Scientist: The target is the eIF-4F 25 kDa subunit, the protein that recognizes the mRNA cap, and the binder is a 63-residue minibinder.

Target sequence: MRENEPLSANILALPLYNHIEPASKLKVGCDYSMFKSGIKPMWEDEHNCRGGRWLINLNKQQRSIELDGFWMEVLMLLIGEAFEEHSDEVCGAVVNVRSKGDKIGVWTADAKKSDSIMKIGQTLKERLNIPRLTNIGFQAHTDTMVKSGSTAKNRYTV

Starting design: RLPFILTHDGALWVRQIDAQGRIRTSVFYLDENGQLQAKTFDENGNELPAKTAAEVMREAKLI

The two are predicted to dock like this:
Amino acid sequence: MRENEPLSANILALPLYNHIEPASKLKVGCDYSMFKSGIKPMWEDEHNCRGGRWLINLNKQQRSIELDGFWMEVLMLLIGEAFEEHSDEVCGAVVNVRSKGDKIGVWTADAKKSDSIMKIGQTLKERLNIPRLTNIGFQAHTDTMVKSGSTAKNRYTV
Amino acid sequence: RLPFILTHDGALWVRQIDAQGRIRTSVFYLDENGQLQAKTFDENGNELPAKTAAEVMREAKLI
């Protein structure tokens, strides 16, 4: 037994990562979700139900240009806990591939924690290099459920 | 490109529509021994029969 040659979880995770299709190649209607252990990617989960999401909408042209880069950067921010003291508020992230336009959502636990939500949103906007004139909005899950149709209320914008 | 690393603290969920138009959700996670595992669920959340993670990825065209 060789005690001086550690095996890391990264080696075991590489086959999944290095071999799965990027988000831009998913069939329309499909999703990837990355959530912390014990949290289901559904708003009804006890960790999500009082929360909401920062929503990044992409147009059709962005699927081939920016979607995969945006999704990878979001994943790296979650894994690296780039939100410091606000990282406990992050539940996970979802990418939706849709014919009307793709979406990336970053889910947070408590829609009332405005300071954490704003810092998470600003960090996202900066790290994804989203143009200053392009706003992204945060929607509480309860507002999304109640407000059907084309517009859900943004509780915060950055 | 930058690696996506699946850790013990998280799980990857994949929601898809199969060839018959049915919604299928797969979850990939590391077990306590660090081995990649998968579960698949139907549209009602019922767990489908066990398959290896490799079989699930292949059937979902993730590889």
């Amino acid at each position: 037994m060789r005690e001086n040659e550690p095996l890391s979880a990264n080696i075991l995770a590489l086959p999944l990562y290095n071999h799965i299709e990027p988000a831009s190649k998913l069939k329309v209607g499909c999703d990837y979700s990355m959530f912390k252990s014990g949290i289901k990617p559904m708003w009804e989960d006890e960790h999500n139900c009082r929360g909401g999401r920062w929503l990044i909408n992409l147009n059709k042209q962005q699927r081939s240009i920016e979607l995969d880069g945006f999704w990878m950067e979001v994943l790296m921010l979650l894994i690296g806990e780039a939100f410091e003291e606000h990282s406990d508020e992050v539940c996970g992230a979802v990418v939706n591939v849709r014919s009307k336009g793709d979406k990336i959502g970053v889910w947070t636990a408590d829609a009332k924690k405005s300071d954490s939500i704003m810092k998470i949103g600003q960090t996202l906007k900066e790290r994804l290099n989203i143009p200053r004139l392009t706003n992204i909005g945060f929607q509480a899950h309860t507002d999304t459920m109640v407000k059907s149709g084309s517009t859900a209320k943004n509780r915060y914008t950055v | 490109r930058l690696p996506f690393i699946l850790t013990h603290d998280g799980a990857l969920w994949v929601r898809q529509i199969d060839a018959q138009g049915r919604i299928r959700t797969s979850v990939f996670y590391l077990d306590e021994n660090g081995q990649l595992q998968a579960k698949t669920f139907d549209e009602n959340g019922n767990e489908l029969p066990a398959k290896t993670a490799a079989e699930v990825m292949r059937e979902a065209k993730l590889i």

How does this design sit on the target?

Colleague: The structures and binding effects here are all computed predictions, and none is a measurement. The binder's first strand pairs with a target strand, with binder A11, W13 and R15 making backbone hydrogen bonds to target F35, S33 and D31. Binder L12 and V14 rest against target Y32, as does L62 from the binder's C-terminal loop. Several other hydrophobic binder side chains gather around target L16.

Scientist: Does W13->L do anything to predicted binding at all?

Colleague: Yes, it weakens it greatly. The tryptophan, on the binder's first strand, lies against target S33, K40 and P41. With leucine, the binder cannot be placed reliably, so there are no new contacts to compare. A branched side chain may be a poor replacement for a flat ring against proline. The starting design remains the current lead.

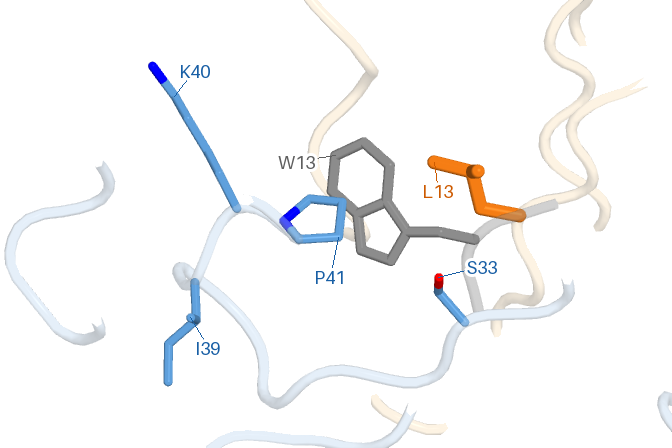
W13->L beside target S33, K40 and P41, with the old side chain gray, the new one orange and the target's residues blue. Only one of the repeated predictions is pictured each time, with dashes for its possible hydrogen bonds; the text counts only contacts that most of the models share.

Scientist: Say we put K61->Y into the binder. Gain, loss or no real change?

Colleague: No real change is predicted. This loop lysine only grazes target E21, while tyrosine settles against target K27. The new contact brings no evident benefit, and the substitution is not kept.

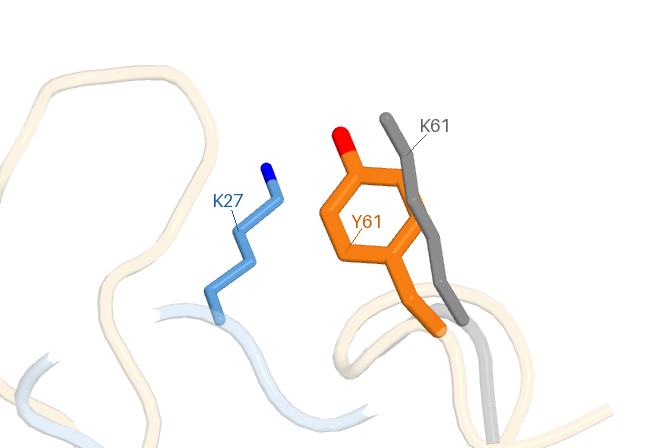
K61->Y beside target K27.

Scientist: After W13->H, is the binder expected to bind more or less avidly?

Colleague: Apparently neither, so tryptophan stays. Histidine keeps the backbone bond to target S33 and the packing on S33 and P41, though not K40. The binder shifts: its L12 and M57 leave target L16, while its R1 forms a salt bridge with target E21 and its L2 meets target P22. Taken with the leucine result, this suggests that a flat ring matters more here than hydrophobicity.

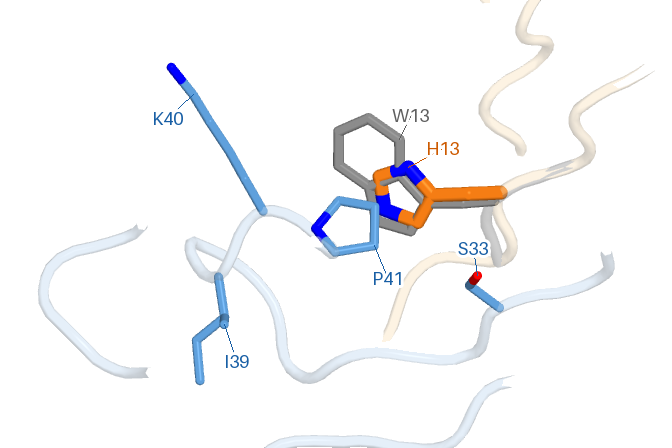
W13->H beside target S33, K40 and P41.

Scientist: Does the L2->M variant bind more tightly than the current lead?

Colleague: Yes, it is predicted to bind far more tightly. Leucine, in the binder's N-terminal loop, has no lasting contact with the target. Methionine lies against target P22 and M72, and its backbone hydrogen-bonds to that of target I20. Its longer, flexible side chain probably reaches a hydrophobic patch that leucine fits less well. The pose shifts too, bringing binder D9 near the similarly charged target E81. This variant becomes the current lead.

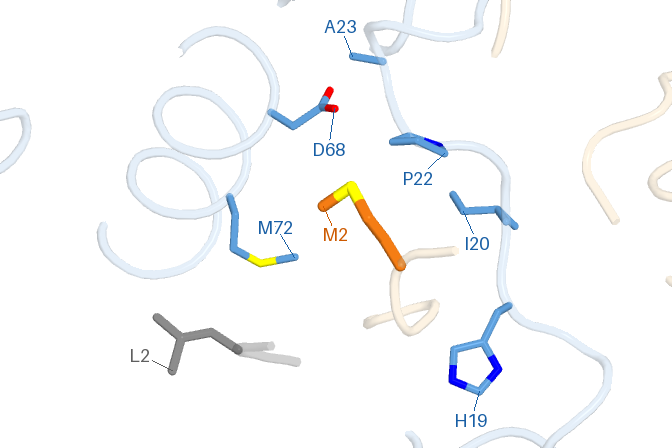
L2->M, with the old binder laid onto the new pose, beside target I20, P22 and M72.

Scientist: Does V14->A tend to improve or spoil binding?

Colleague: It spoils predicted binding badly. Alanine at this strand position still touches target Y32, but the binder moves and its L12 loses contact with that tyrosine. Valine's extra bulk and its preference for strands may hold this stretch in place, and it is retained.

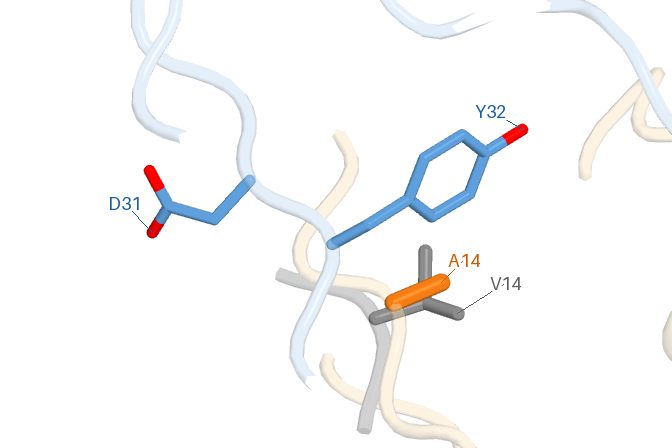
V14->A beside target D31 and Y32.

Scientist: Would L62->V hurt the binder's grip?

Colleague: Yes, the modelled grip is much weaker. This loop leucine nestles against target I20 and Y32 and makes a backbone bond with target E21. Valine merely brushes target H19 and E21, the pose shifts, and binder L12 again comes off target Y32. The shorter side chain seems unable to reach the hydrophobic surface, so leucine stays.

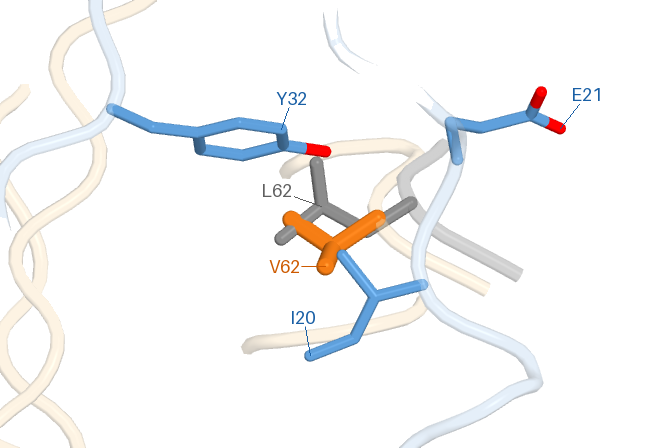
L62->V beside target I20, E21 and Y32.

Scientist: Does V14->W have any effect on binding?

Colleague: Yes, it is predicted to weaken it severely. Valine sits against target Y32, whereas the tryptophan variant has no dependable pose. The large ring may crowd the paired strands. With alanine also faring poorly, the position appears to need something near valine's size and shape, and the current lead is unchanged.

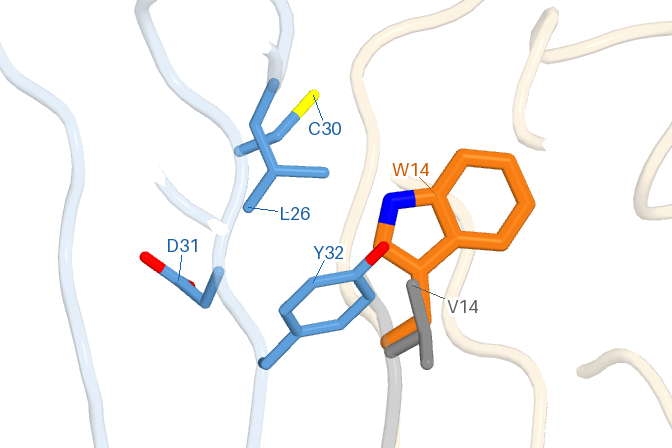
V14->W beside target L26, C30, D31 and Y32.

Scientist: Suppose the binder carries G10->F. Gain, loss or no real change?

Colleague: A large predicted gain. Glycine, at the start of the first strand, only skims target F35, K36 and S37. Phenylalanine presses against target M34, F35 and K36, reaches L78 and I79 on a target helix, and makes a backbone hydrogen bond to target S37. The ring plausibly fills a largely hydrophobic space that glycine leaves empty. Binder M2 also gains contact with target I20 and W71, and binder P3 with target M72. The current lead now carries both L2->M and G10->F.

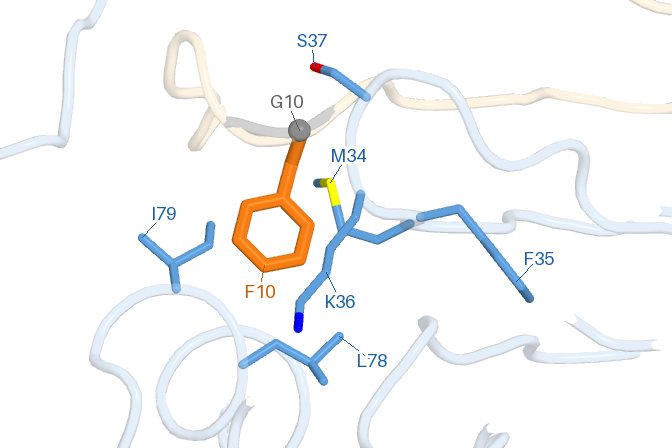
G10->F beside target M34, F35, K36, S37, L78 and I79.

Scientist: With I5->L, is binding more or less avid?

Colleague: Neither, as predicted binding looks unchanged. Both side chains at this loop position touch target M72 and I79, a patch that seems to accept either shape. Binder F4 picks up packing with target N18, to no clear effect, and isoleucine stays.

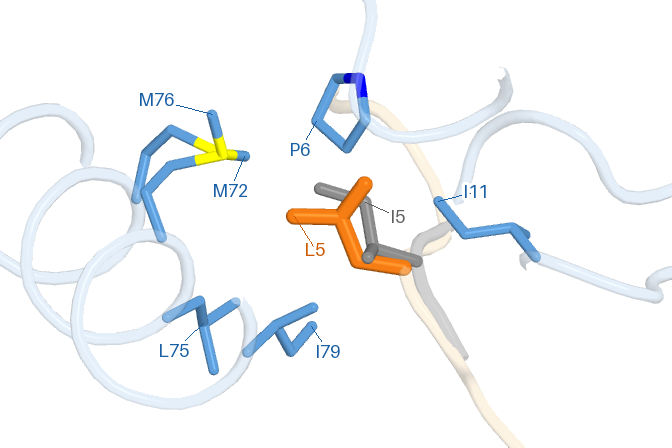
I5->L beside target M72, L75, M76 and I79.

Scientist: Is the F4->L variant expected to bind more tightly than the current lead?

Colleague: No, about as tightly, so it is not kept. Both residues lie along target Y17 and I20 and make a backbone bond with target N18, and leucine trades packing on target H19 for N18. This loop position apparently does not need a ring.

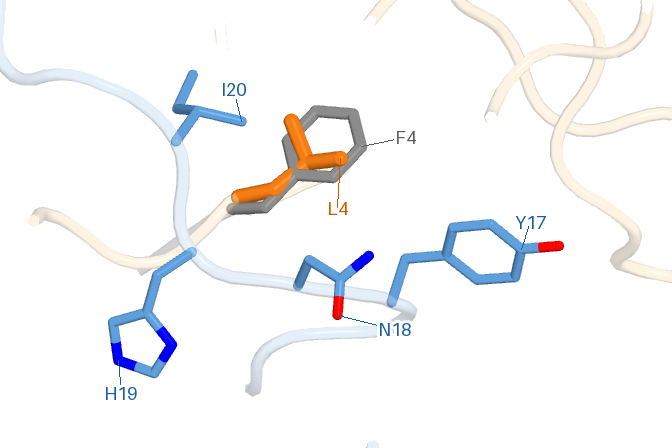
F4->L beside target Y17, N18, H19 and I20.

Scientist: Is D9->N likely to improve binding or spoil it?

Colleague: It seems to do neither in the predictions. Asparagine preserves this loop residue's backbone hydrogen bonds to target S37 and removes the negative charge near target E81. That repulsion presumably costs little, and aspartate stays.

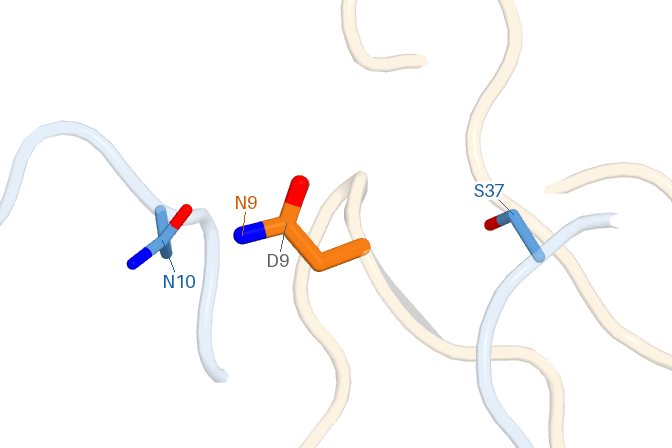
D9->N beside target N10 and S37.

Scientist: Would R15->Y loosen the binder's hold?

Colleague: No, binding is expected to hold steady. Tyrosine keeps the strand's backbone bond and packing with target D31, while removing a positive charge near target R98. Again, relieving like charges gives no evident benefit, and arginine is retained.

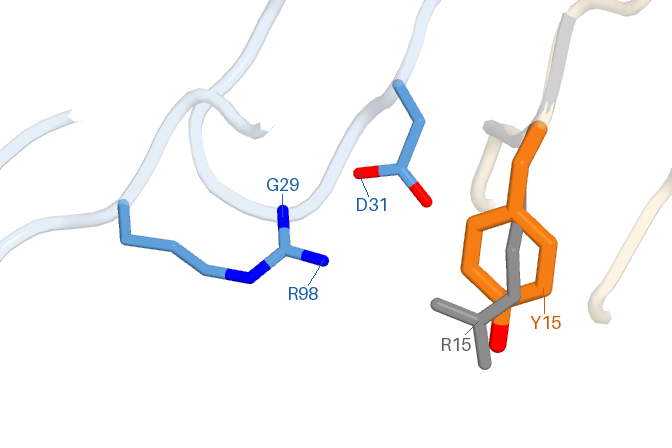
R15->Y beside target G29, D31 and R98.

Scientist: Does F10->I change binding at all?

Colleague: Yes, it weakens predicted binding. Isoleucine still touches target M34 and L78 and keeps the backbone bond to target S37, but loses target F35, K36 and I79. Hydrophobicity alone seems insufficient without the ring's reach, so phenylalanine stays.

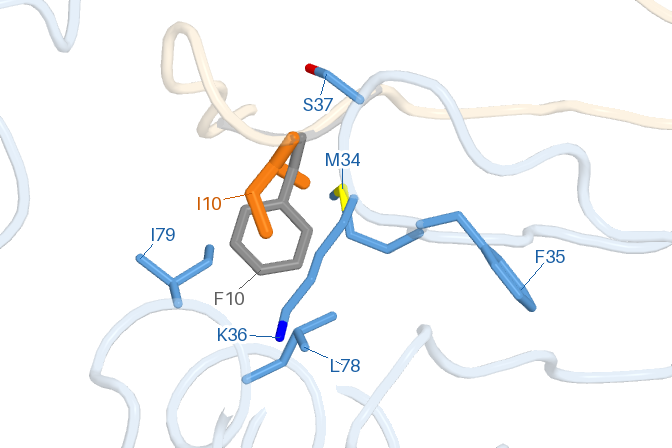
F10->I beside target M34, F35, K36, L78 and I79.

Scientist: Say the trial is R58->A. Gain, loss or no real change?

Colleague: A predicted loss, so it is not carried forward. This arginine on the binder's helix only brushes target Y17, and alanine makes no stable contact. Elsewhere, binder M2 loses packing on target I20 and W71, while binder F4 exchanges target H19 for L16 and M34. The effect may be indirect, since the contacts at position 58 hardly explain it.

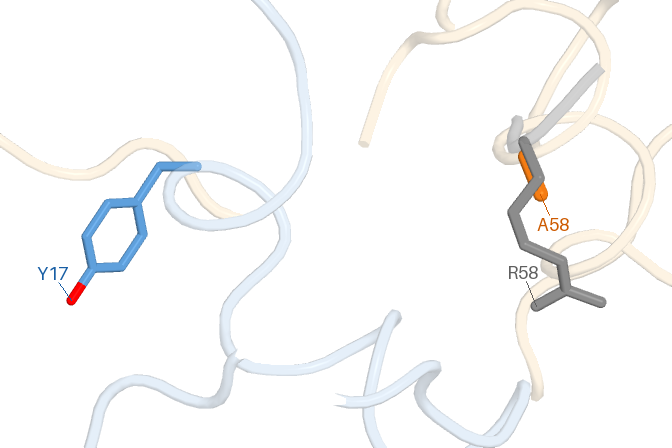
R58->A beside target Y17.

Scientist: After L6->M, does the binder hold on more or less avidly?

Colleague: Apparently neither, going by the computed result. Leucine in this loop rests on target M34, whereas methionine just grazes target L14. Losing that packing seems to cost little, but the current lead keeps leucine.

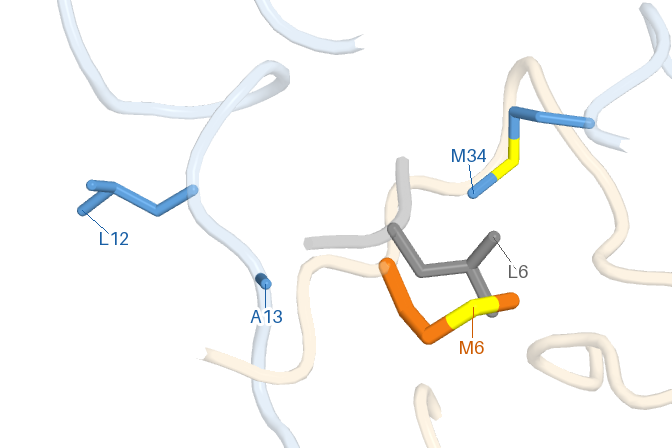
L6->M beside target L12, A13 and M34.

Scientist: Does the Q16->W variant bind more tightly than the current lead?

Colleague: Yes, it is predicted to bind more tightly, and it becomes the current lead. Glutamine, late in the first strand, lies against target C30. Tryptophan makes only slight contact there, but neighbouring binder I17 gains packing on target K27. Tryptophan may help position the end of the strand, although its own contacts do not account for the gain.

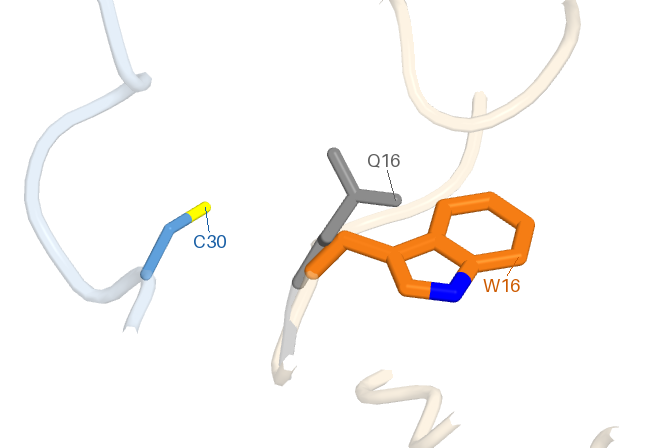
Q16->W beside target C30.

Scientist: Does F10->H tend to improve binding or spoil it?

Colleague: Neither, according to the prediction. Histidine reproduces phenylalanine's contacts with target M34, F35, K36, L78 and I79, along with the backbone bond to target S37. Since a more polar ring serves where isoleucine falls short, flat shape appears to be what counts. Phenylalanine stays.

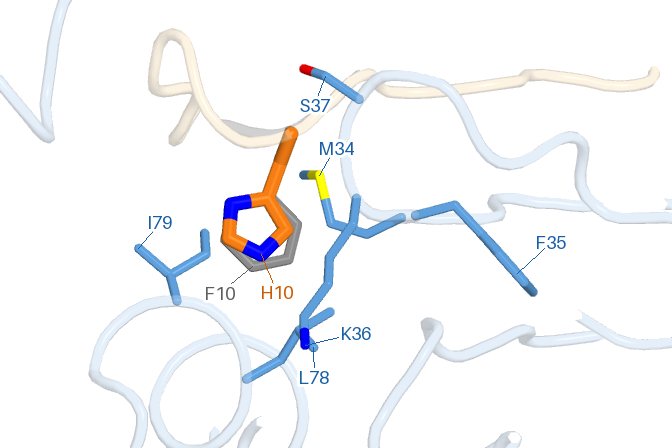
F10->H beside target M34, F35, K36, L78 and I79.

Scientist: Would F10->Y hurt the grip?

Colleague: No, modelled binding holds steady. Tyrosine keeps the same contacts and adds a hydrogen bond to the backbone of target L78. That bond may only repay the cost of taking the hydroxyl out of water, and the substitution is not kept.

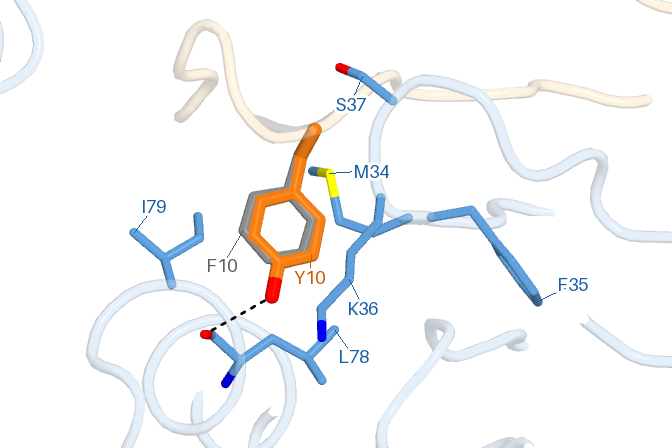
F10->Y beside target M34, F35, K36, L78 and I79.

Scientist: Which design is best overall?

Colleague: The one carrying L2->M, G10->F and Q16->W. It is predicted to bind far better than the starting design, with a confidently modelled interface.

Its sequence is: RMPFILTHDFALWVRWIDAQGRIRTSVFYLDENGQLQAKTFDENGNELPAKTAAEVMREAKLI

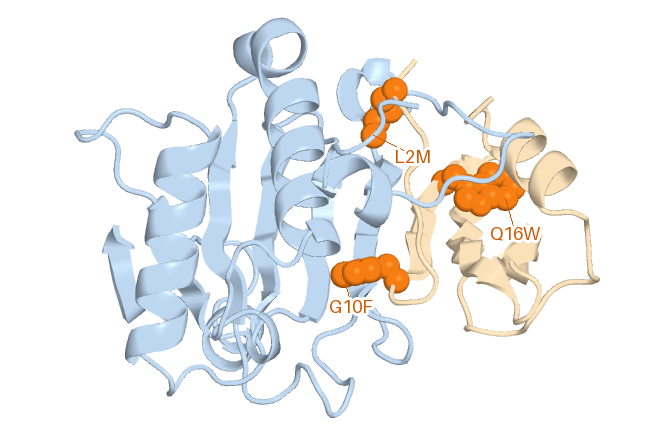
The whole final complex, with the target pale blue, the binder pale orange and the side chains that differ from the start as orange spheres.

Scientist: So what does this target want from a binder?

Colleague: The predictions favor a strand that pairs with target D31 to F35 and carries well-fitted side chains. Binder position 10 suits a flat ring reaching target L78 and I79, whether phenylalanine, histidine or tyrosine. Position 13 suits tryptophan or histidine against target P41, and position 14 suits valine against target Y32. Beyond the strand, they favor methionine at binder position 2, against target P22 and M72, and leucine at 62, reaching target Y32. Tryptophan at 16 and arginine at 58 are also preferred, for less clear reasons.

Binder positions 4, 5, 6, 9, 15 and 61 tolerate the substitutions tried, and removing nearby like charges brings no clear gain. The predictions argue against glycine or isoleucine at 10, leucine at 2 or 13, a much smaller or larger residue at 14, alanine at 58, and shortening 62 to valine.